# Editing a minibinder against an HMA domain-containing protein

The target was an HMA domain-containing protein from Planctomycetia, possibly a single domain of it. All structures and binding effects described here were inferred by computation, not observed in experiments.

Target sequence: MLALLMLLAVAAPQSNAAPPAQSQPQTQTANKPLPPGVVQVQLDSLHCPSCAKQIARNLYKTPGVMRVRTDMKKDQVWITAQPKKQLDLAQVWQATKIKDAAPVTLRIGDRVFAAKDFEKAAETAARSTPAAQR

Starting design: NEEDEDDEEFEDIIREAAEEVREIGGDDAKAFSEAERRIMRKARREVRKVKDPEKRARLMLELLRVLRYGLLSDDDKEFEEKLREAIRDVLEE

Computed backbone of the complex, before any changes:
Amino acid sequence: MLALLMLLAVAAPQSNAAPPAQSQPQTQTANKPLPPGVVQVQLDSLHCPSCAKQIARNLYKTPGVMRVRTDMKKDQVWITAQPKKQLDLAQVWQATKIKDAAPVTLRIGDRVFAAKDFEKAAETAARSTPAAQR
Amino acid sequence: NEEDEDDEEFEDIIREAAEEVREIGGDDAKAFSEAERRIMRKARREVRKVKDPEKRARLMLELLRVLRYGLLSDDDKEFEEKLREAIRDVLEE
Repeated sequence: MLALLMLLAVAAPQSNAAPPAQSQPQTQTANKPLPPGVVQVQLDSLHCPSCAKQIARNLYKTPGVMRVRTDMKKDQVWITAQPKKQLDLAQVWQATKIKDAAPVTLRIGDRVFAAKDFEKAAETAARSTPAAQR
Repeated sequence: NEEDEDDEEFEDIIREAAEEVREIGGDDAKAFSEAERRIMRKARREVRKVKDPEKRARLMLELLRVLRYGLLSDDDKEFEEKLREAIRDVLEE
């Protein structure tokens, strides 16, 4: 009985499972990377002008921010960094949290971040040069 | 006069900041208080001292940022602090 199970297990795991289909997200689909220095924050809701102003006020405290635009039709905030500056993404994320709006995702380049990425406070994408610190 | 050109350039920065604030929420930007105007005059004098074109451009971008914060905020003390920090950070780079 035990030997039969072992034979079955050994036979199963070979590369019959052609590795497949890494179900890659449709990486080549219309999802272009954002231009350098552009950050998009998707909110759960952005419906009032005073909310947009509060988020912009918070974002303009962030060093290196050049321009903030809001899109209340898509519930989005768009941030442009100054040339050669890297924004503190955790600070950007936090700046968009207000009473009546919360961030859902943050996009920069070809990367997408969600709330769990910011709950650990920061180690990674918000830091500058990945090569520097080890 | 080069001072007149610097003043016009600084006034353009202020006007640009005010226009962008209006576009964010559709509301009118607030007027700057006298305390804020005094702080802005100090910033203008620092701009006049900067002759390096790249450093001057960086200073203007940070001044735009802080002016936009000031137009969206009632906190004159934090406005002055942010403006002084921005000037210092650029000048010390």

The 93-residue binder sat on the target mainly through its third helix. There, binder residues Arg65, Arg68, Tyr69 and Leu72 surrounded target Tyr60, while binder Leu61 and Glu62 met target Gln82. From the binder's first helix, Glu20 formed a salt bridge with target Arg67, and Ile24 rested against target Ala52, Lys53 and Ala56.

Each design was made from the running best, initially this starting design. Below, residues belong to the binder unless labelled as the target's.

## 1. Asp28Tyr, Tyr69Val, Leu72Lys

Asp28 had no steady partner. Tyr69 lay against target Arg57, Tyr60 and Lys61, and Leu72 against target Lys53, Ala56, Arg57 and Tyr60. The edits were computed to be strongly unfavorable, and no reliable pose emerged. Valine probably covered too little surface, while lysine brought positive charge to an already positive helix.

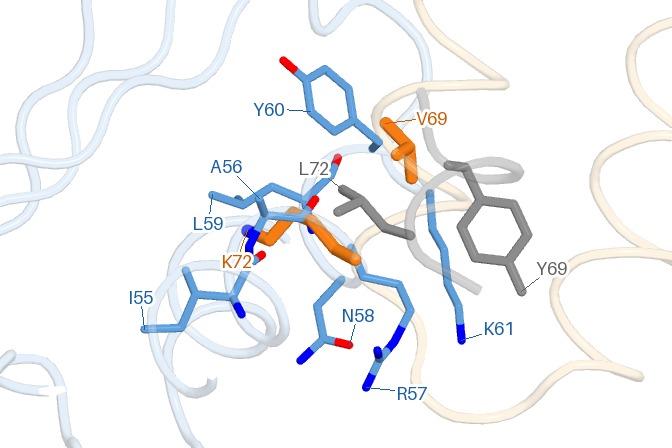
Leu72Lys and Tyr69Val overlaid on the earlier pose near target Arg57, Tyr60 and Lys61, with old side chains gray, new ones orange and target residues blue. Throughout, dashed lines are the polar contacts of just the one model drawn; some don't hold up in repeat predictions, and the text doesn't count them.

## 2. Asp12Gln, Leu61Tyr

Asp12 made no lasting contact, and Leu61 touched target Gln82 and Pro83. The modelled interaction got stronger, and this became the running best. Tyr61 kept both partners and added target Met66. Glu54 gained a salt bridge to target Lys84, although Asp27 lost its bridge and Arg68 its hydrogen bond. The ring's greater reach plausibly helped, but it was not tested alone.

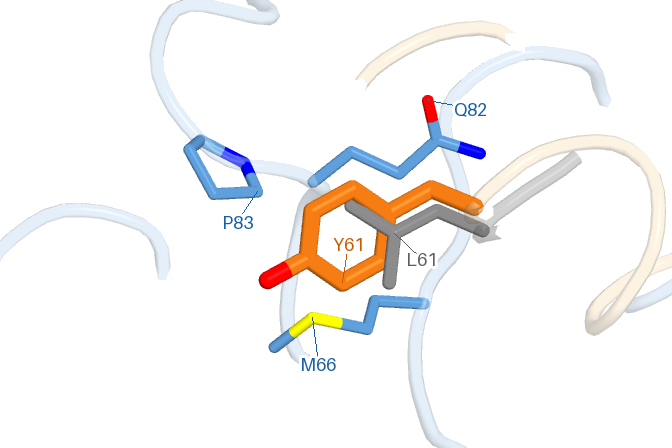
Leu61Tyr beside target Met66, Gln82 and Pro83.

## 3. Glu62Asp, Arg65Val

Glu62 hydrogen-bonded to target Gln82 and the backbone of target Gly64. Arg65 bonded to the backbone of target Tyr60 and lay along target Tyr60, Thr62, Pro63 and Val65. By the model, this design was far less likely to bind, and its placement was uncertain. Both shorter side chains may have fallen short of the target backbone.

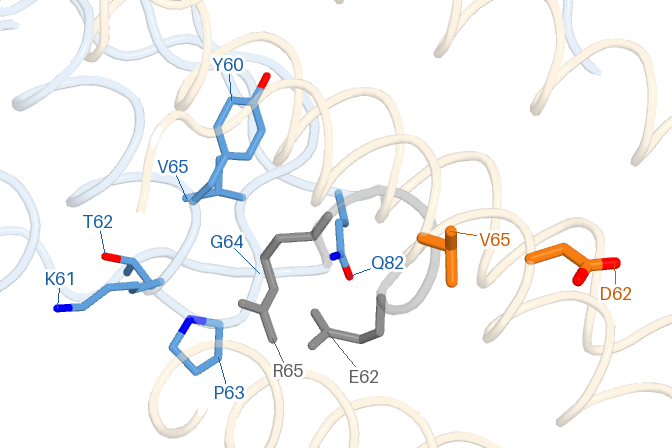
Arg65Val and Glu62Asp overlaid on the earlier pose near target Tyr60, Gly64 and Gln82.

## 4. Glu23Asp, Asp28Glu, Tyr61Leu, Arg65Tyr

Glu23 paired with target Arg69, and Asp28 grazed target Lys53. Tyr61 covered target Met66, Gln82 and Pro83, while Arg65 held target Tyr60 and the following loop. The edits were predicted to destabilize the complex severely, leaving no dependable pose. Leu61 had been tolerated at the start, so suspicion fell mainly on losing Arg65.

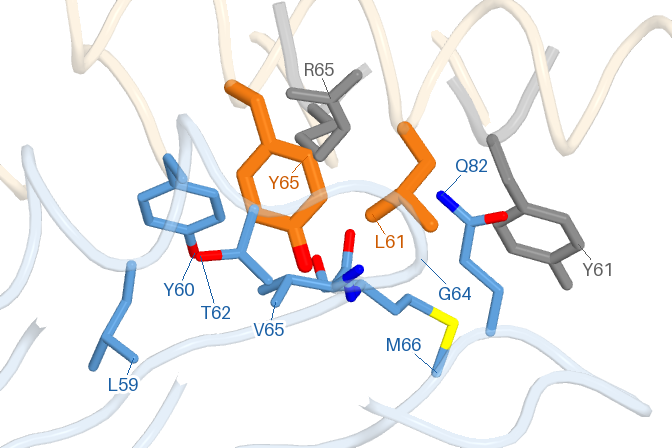
Arg65Tyr and Tyr61Leu overlaid on the earlier pose near target Tyr60, Met66 and Gln82.

## 5. Glu62Asn, Arg65Met

The old pair supplied hydrogen bonds to target Tyr60, Gly64 and Gln82. The modelled interaction became much weaker, with no settled arrangement. Methionine is long and flexible but lacks arginine's hydrogen-bond donors, a possible cause alongside the shortening at position 62.

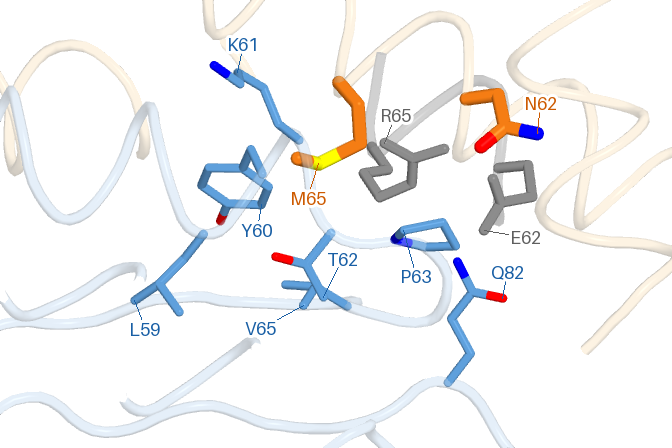
Arg65Met and Glu62Asn overlaid on the earlier pose near target Tyr60, Pro63 and Gln82.

## 6. Ala18Lys, Glu20Asn, Tyr69Trp

Ala18 had no regular contact, Glu20 paired with target Arg67, and Tyr69 covered target Arg57, Tyr60 and Lys61. The combination was computed to be highly unfavorable. Yet Trp69 kept those partners, and Asn20 hydrogen-bonded to target Tyr60 and the backbone of target Val68. The contacts did not explain the loss; Lys18 may have disturbed the binder's own packing.

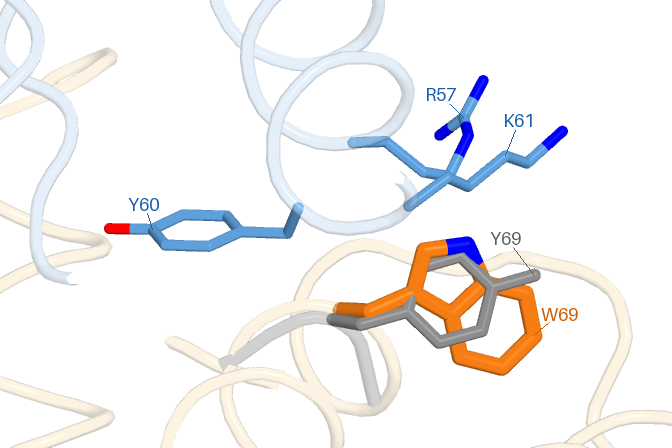
Tyr69Trp against target Arg57, Tyr60 and Lys61.

## 7. Arg58Glu, Met60Leu, Asp76Thr

Arg58 leaned on target Lys85, while Met60 and Asp76 had no steady partners. This design was more likely to bind, by the model, and became the running best. Glu58 formed a salt bridge with target Lys85. Leu72 and Ser73 regained contacts with target Arg57, as did Glu78 with target Lys61. Replacing like charges with opposite ones was a plausible reason, though the other edits may have contributed.

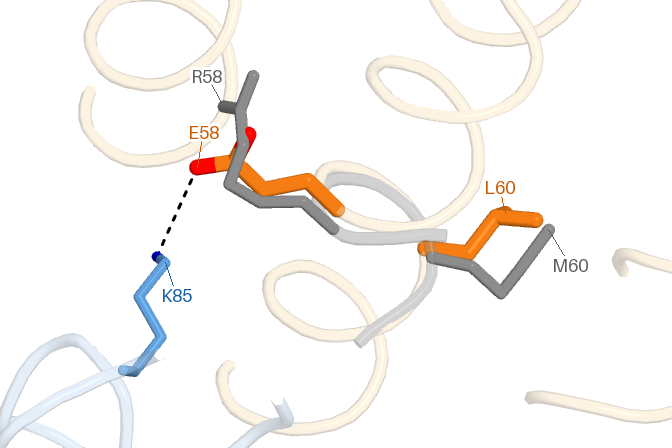
Arg58Glu and Met60Leu, shown with target Lys85.

## 8. Glu23Gln, Tyr69Phe, Glu78Ala

Glu23 and Glu78 formed salt bridges with target Arg69 and Lys61, respectively, and Tyr69 rested on the target helix. The modelled interaction was essentially unchanged, so the running best stayed. Gln23 hydrogen-bonded to target Arg69, Phe69 kept tyrosine's partners, and Ala78 lost contact. Both bridges and the tyrosine hydroxyl appeared dispensable.

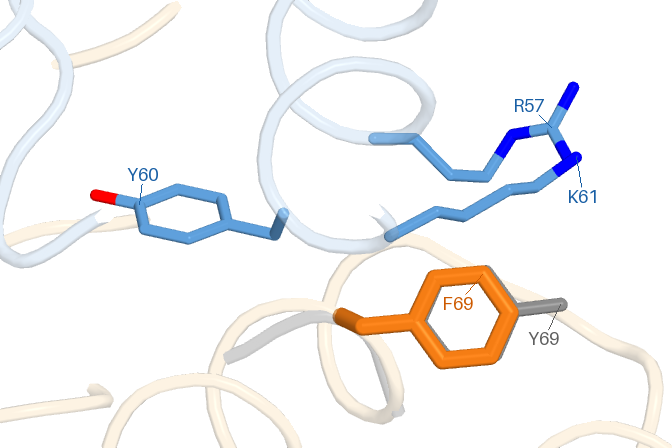
Tyr69Phe against target Arg57, Tyr60 and Lys61.

## 9. Glu20Met, Glu54Trp, Leu72Gln, Lys82Trp

Glu20 paired with target Arg67 and Arg69, and Glu54 with target Lys84. Leu72 nestled against the target helix, and Lys82 touched target Lys61. A large destabilization was predicted, and the binder could not be placed reliably. Losing salt bridges and a hydrophobic anchor together was probably too costly.

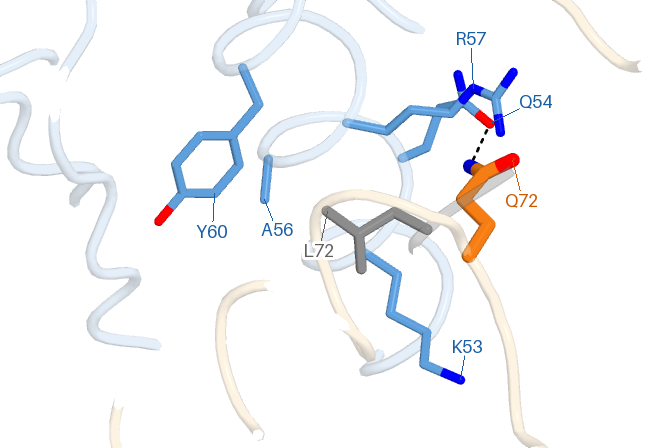
Leu72Gln near target Lys53, Ala56, Arg57 and Tyr60.

## 10. Glu20Asn, Tyr69Trp

Glu20 bridged to target Arg67 and Arg69, while Tyr69 touched target Arg57, Tyr60 and Lys61. The pair was computed to be about neutral and was not kept. Asn20 again bonded to target Tyr60 and Val68, and Trp69 preserved the ring contacts. Gains at Glu23, Ile24 and Asp27 may have offset losses at Ser73 and Glu78. This implicated Ala18Lys in design 6, although the background had since changed.

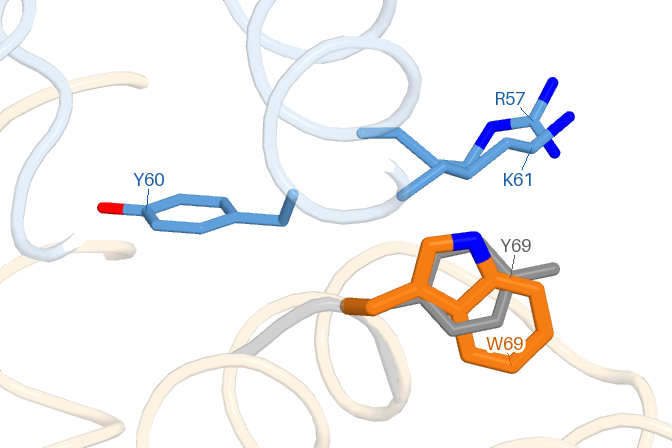
Tyr69Trp beside target Arg57, Tyr60 and Lys61.

## 11. Tyr61His, Glu62Met, Arg65Met, Leu72Trp

Tyr61 and Glu62 both met target Gln82, while Arg65 and Leu72 flanked target Tyr60. The model judged binding far less likely and found no convincing pose. The methionines could not reproduce the old hydrogen bonds, and tryptophan may have been too bulky for leucine's site.

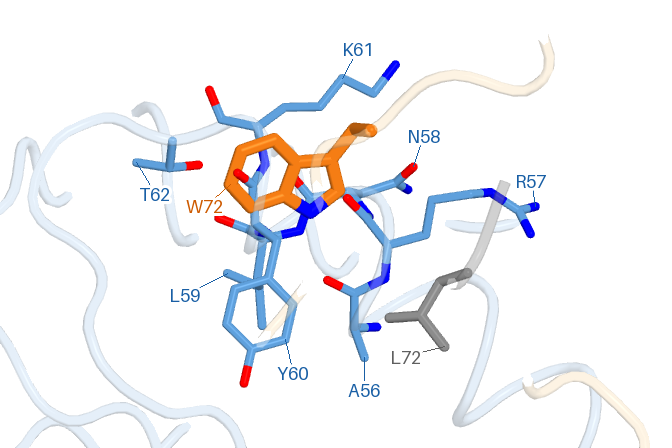
Leu72Trp overlaid on the earlier pose near target Ala56, Arg57 and Tyr60.

## 12. Glu20Asn, Leu64Ala, Tyr69Trp, Glu93Gln

Glu20 still paired with target Arg67 and Arg69, and Tyr69 lay on the target helix. Leu64 had no steady target contact, and Glu93 brushed target Lys85. The edits were predicted to stabilize the complex, and all entered the running best. Asn20 and Trp69 made the same contacts as in design 10, with Glu23 bridging to target Arg67 and Ile24 reaching target Val68. Only Leu64Ala and Glu93Gln distinguished the two designs. Neither new residue held the target, so their contribution was presumably indirect.

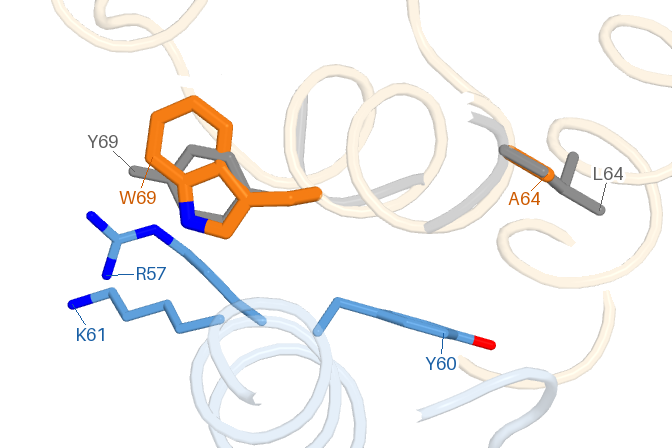
Tyr69Trp and Leu64Ala, shown with target Arg57, Tyr60 and Lys61.

## 13. Glu23Tyr, Glu62Leu, Arg68His

Glu23 paired with target Arg67, and Glu62 bonded to target Gly64 and Gln82. Arg68 touched target Tyr60 and bonded to the backbone of target Met66. The modelled interaction weakened sharply. Tyr23 and Leu62 found no partners, His68 kept only target Tyr60, and Asn20 lost its hydrogen bonds. The polar network seemed to have unravelled.

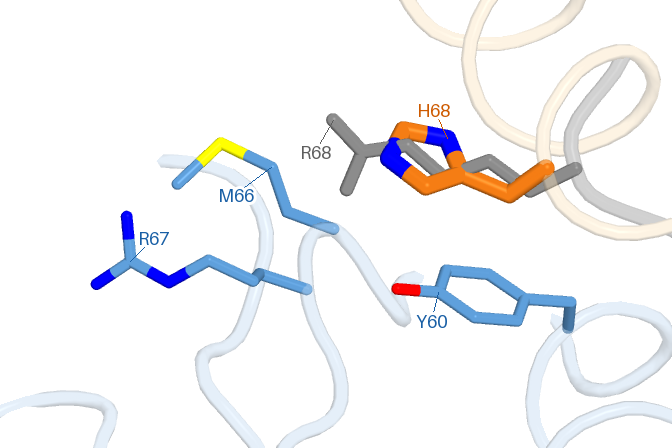
Arg68His near target Tyr60, Met66 and Arg67.

## 14. Asp27Phe, Tyr61Phe, Glu62Tyr

Asp27 bridged to target Lys53, Tyr61 covered target Met66, Gln82 and Pro83, and Glu62 bonded to target Gly64 and Gln82. This set was computed to be very unfavorable. Phe27 touched target Pro49, Ser50 and Lys53, and Phe61 retained its packing, but Tyr62 disengaged. Added nonpolar contact apparently could not replace the lost polar bonds.

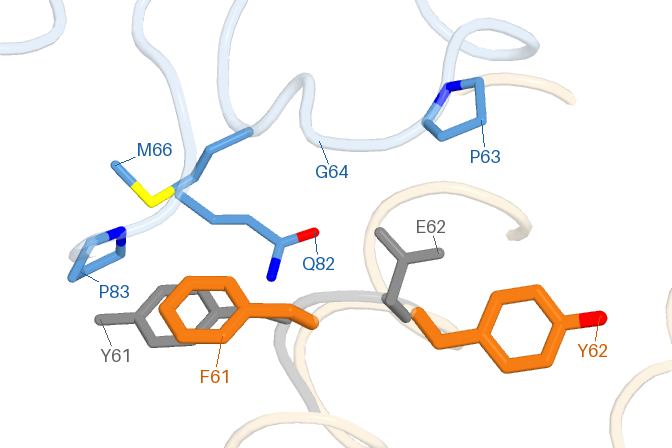
Tyr61Phe and Glu62Tyr near target Gly64, Met66, Gln82 and Pro83.

## 15. Glu36Ile, Glu54Asp

Neither glutamate touched the target consistently in the running best. By the model, binding became much less likely. Asp54 gained a salt bridge to target Lys84, but Asn20 lost its hydrogen bonds and Glu23 its bridge. Ile36, in the second helix, might have shifted the first, although the cause remained unclear.

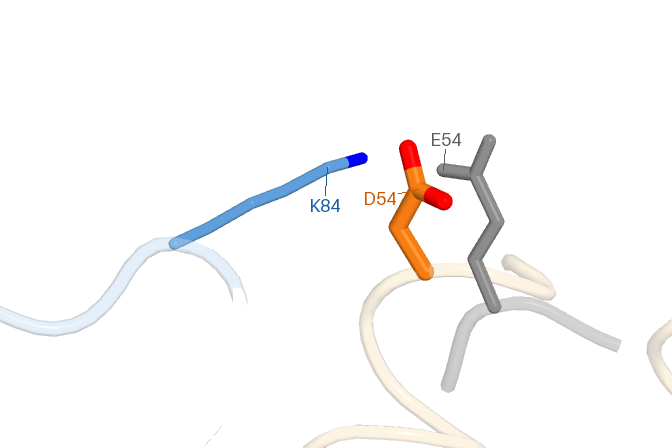
Glu54Asp beside target Lys84.

## 16. Arg65Lys, Arg68Thr, Leu72Tyr

All three old residues touched target Tyr60, and both arginines bonded to the target backbone. The edits were predicted to destabilize the complex greatly, and no trustworthy pose resulted. Lysine kept the charge but not arginine's flat, hydrogen-bonding head. Threonine may also have been too short and tyrosine too large.

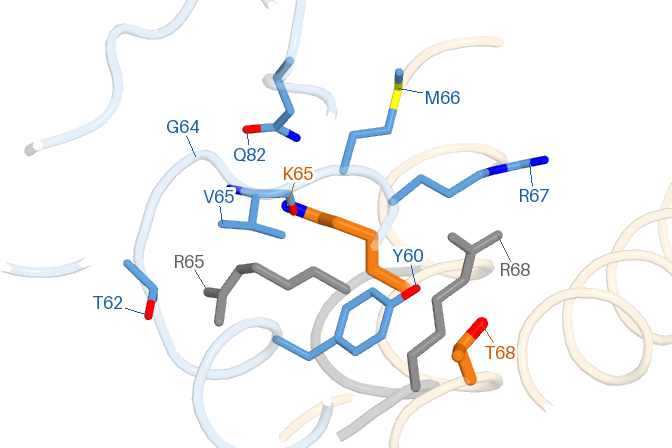
Arg65Lys and Arg68Thr overlaid on the earlier pose near target Tyr60, Val65 and Met66.

## 17. Gly25Val, Ala57Glu, Leu60Met, Leu67Val

Gly25 skimmed target Pro49 and Lys53, and the others had no steady partners. Predicted binding hardly moved, and the running best stood. Val25 settled against target Lys53, while Ile24 lost that contact and Asn20 traded its hydrogen bonds for contact with target Arg67. These changes may have cancelled out.

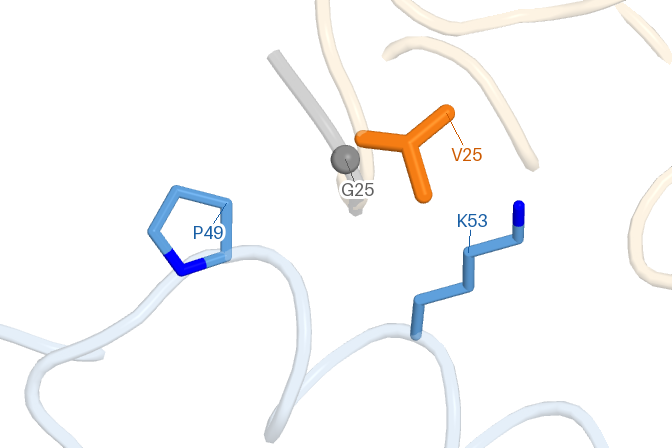
Gly25Val near target Pro49 and Lys53.

## The final design

Design 12 was the overall best, and its modelled interaction was far stronger than the starting design's. It carried Asp12Gln, Glu20Asn, Arg58Glu, Met60Leu, Leu61Tyr, Leu64Ala, Tyr69Trp, Asp76Thr and Glu93Gln.

Final sequence: NEEDEDDEEFEQIIREAAENVREIGGDDAKAFSEAERRIMRKARREVRKVKDPEKRAELLYELARVLRWGLLSDDTKEFEEKLREAIRDVLEQ

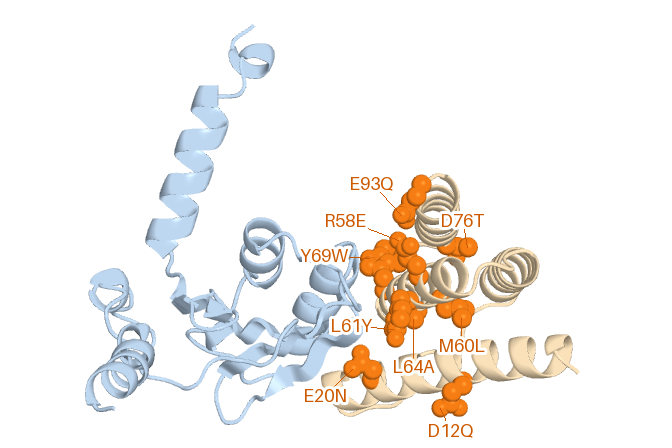
The whole final complex, with the target pale blue, the binder pale orange and side chains that differ from the start as orange spheres.

## What this target wants from a binder

The predictions favored enclosing target Tyr60 with arginines at binder positions 65 and 68, an aromatic ring at 69 and leucine at 72. The arginines also bonded to the target backbone. Tyrosine, phenylalanine and tryptophan all fitted position 69.

Around this core, the favored designs had tyrosine at 61 against target Met66 and Pro83, glutamate at 62 reaching target Gly64 and Gln82, and glutamate at 58 facing target Lys85. The first helix contributed hydrophobic Ile24 and a polar residue at 20. Acidic side chains generally suited this positive surface, though some salt bridges appeared expendable.

The predictions argued against replacing Glu62, Arg65 or Leu72. Every design that did so fared far worse, although none changed one of them alone. They also suggested caution at positions such as 18 and 36, where edits outside the interface accompanied large predicted losses.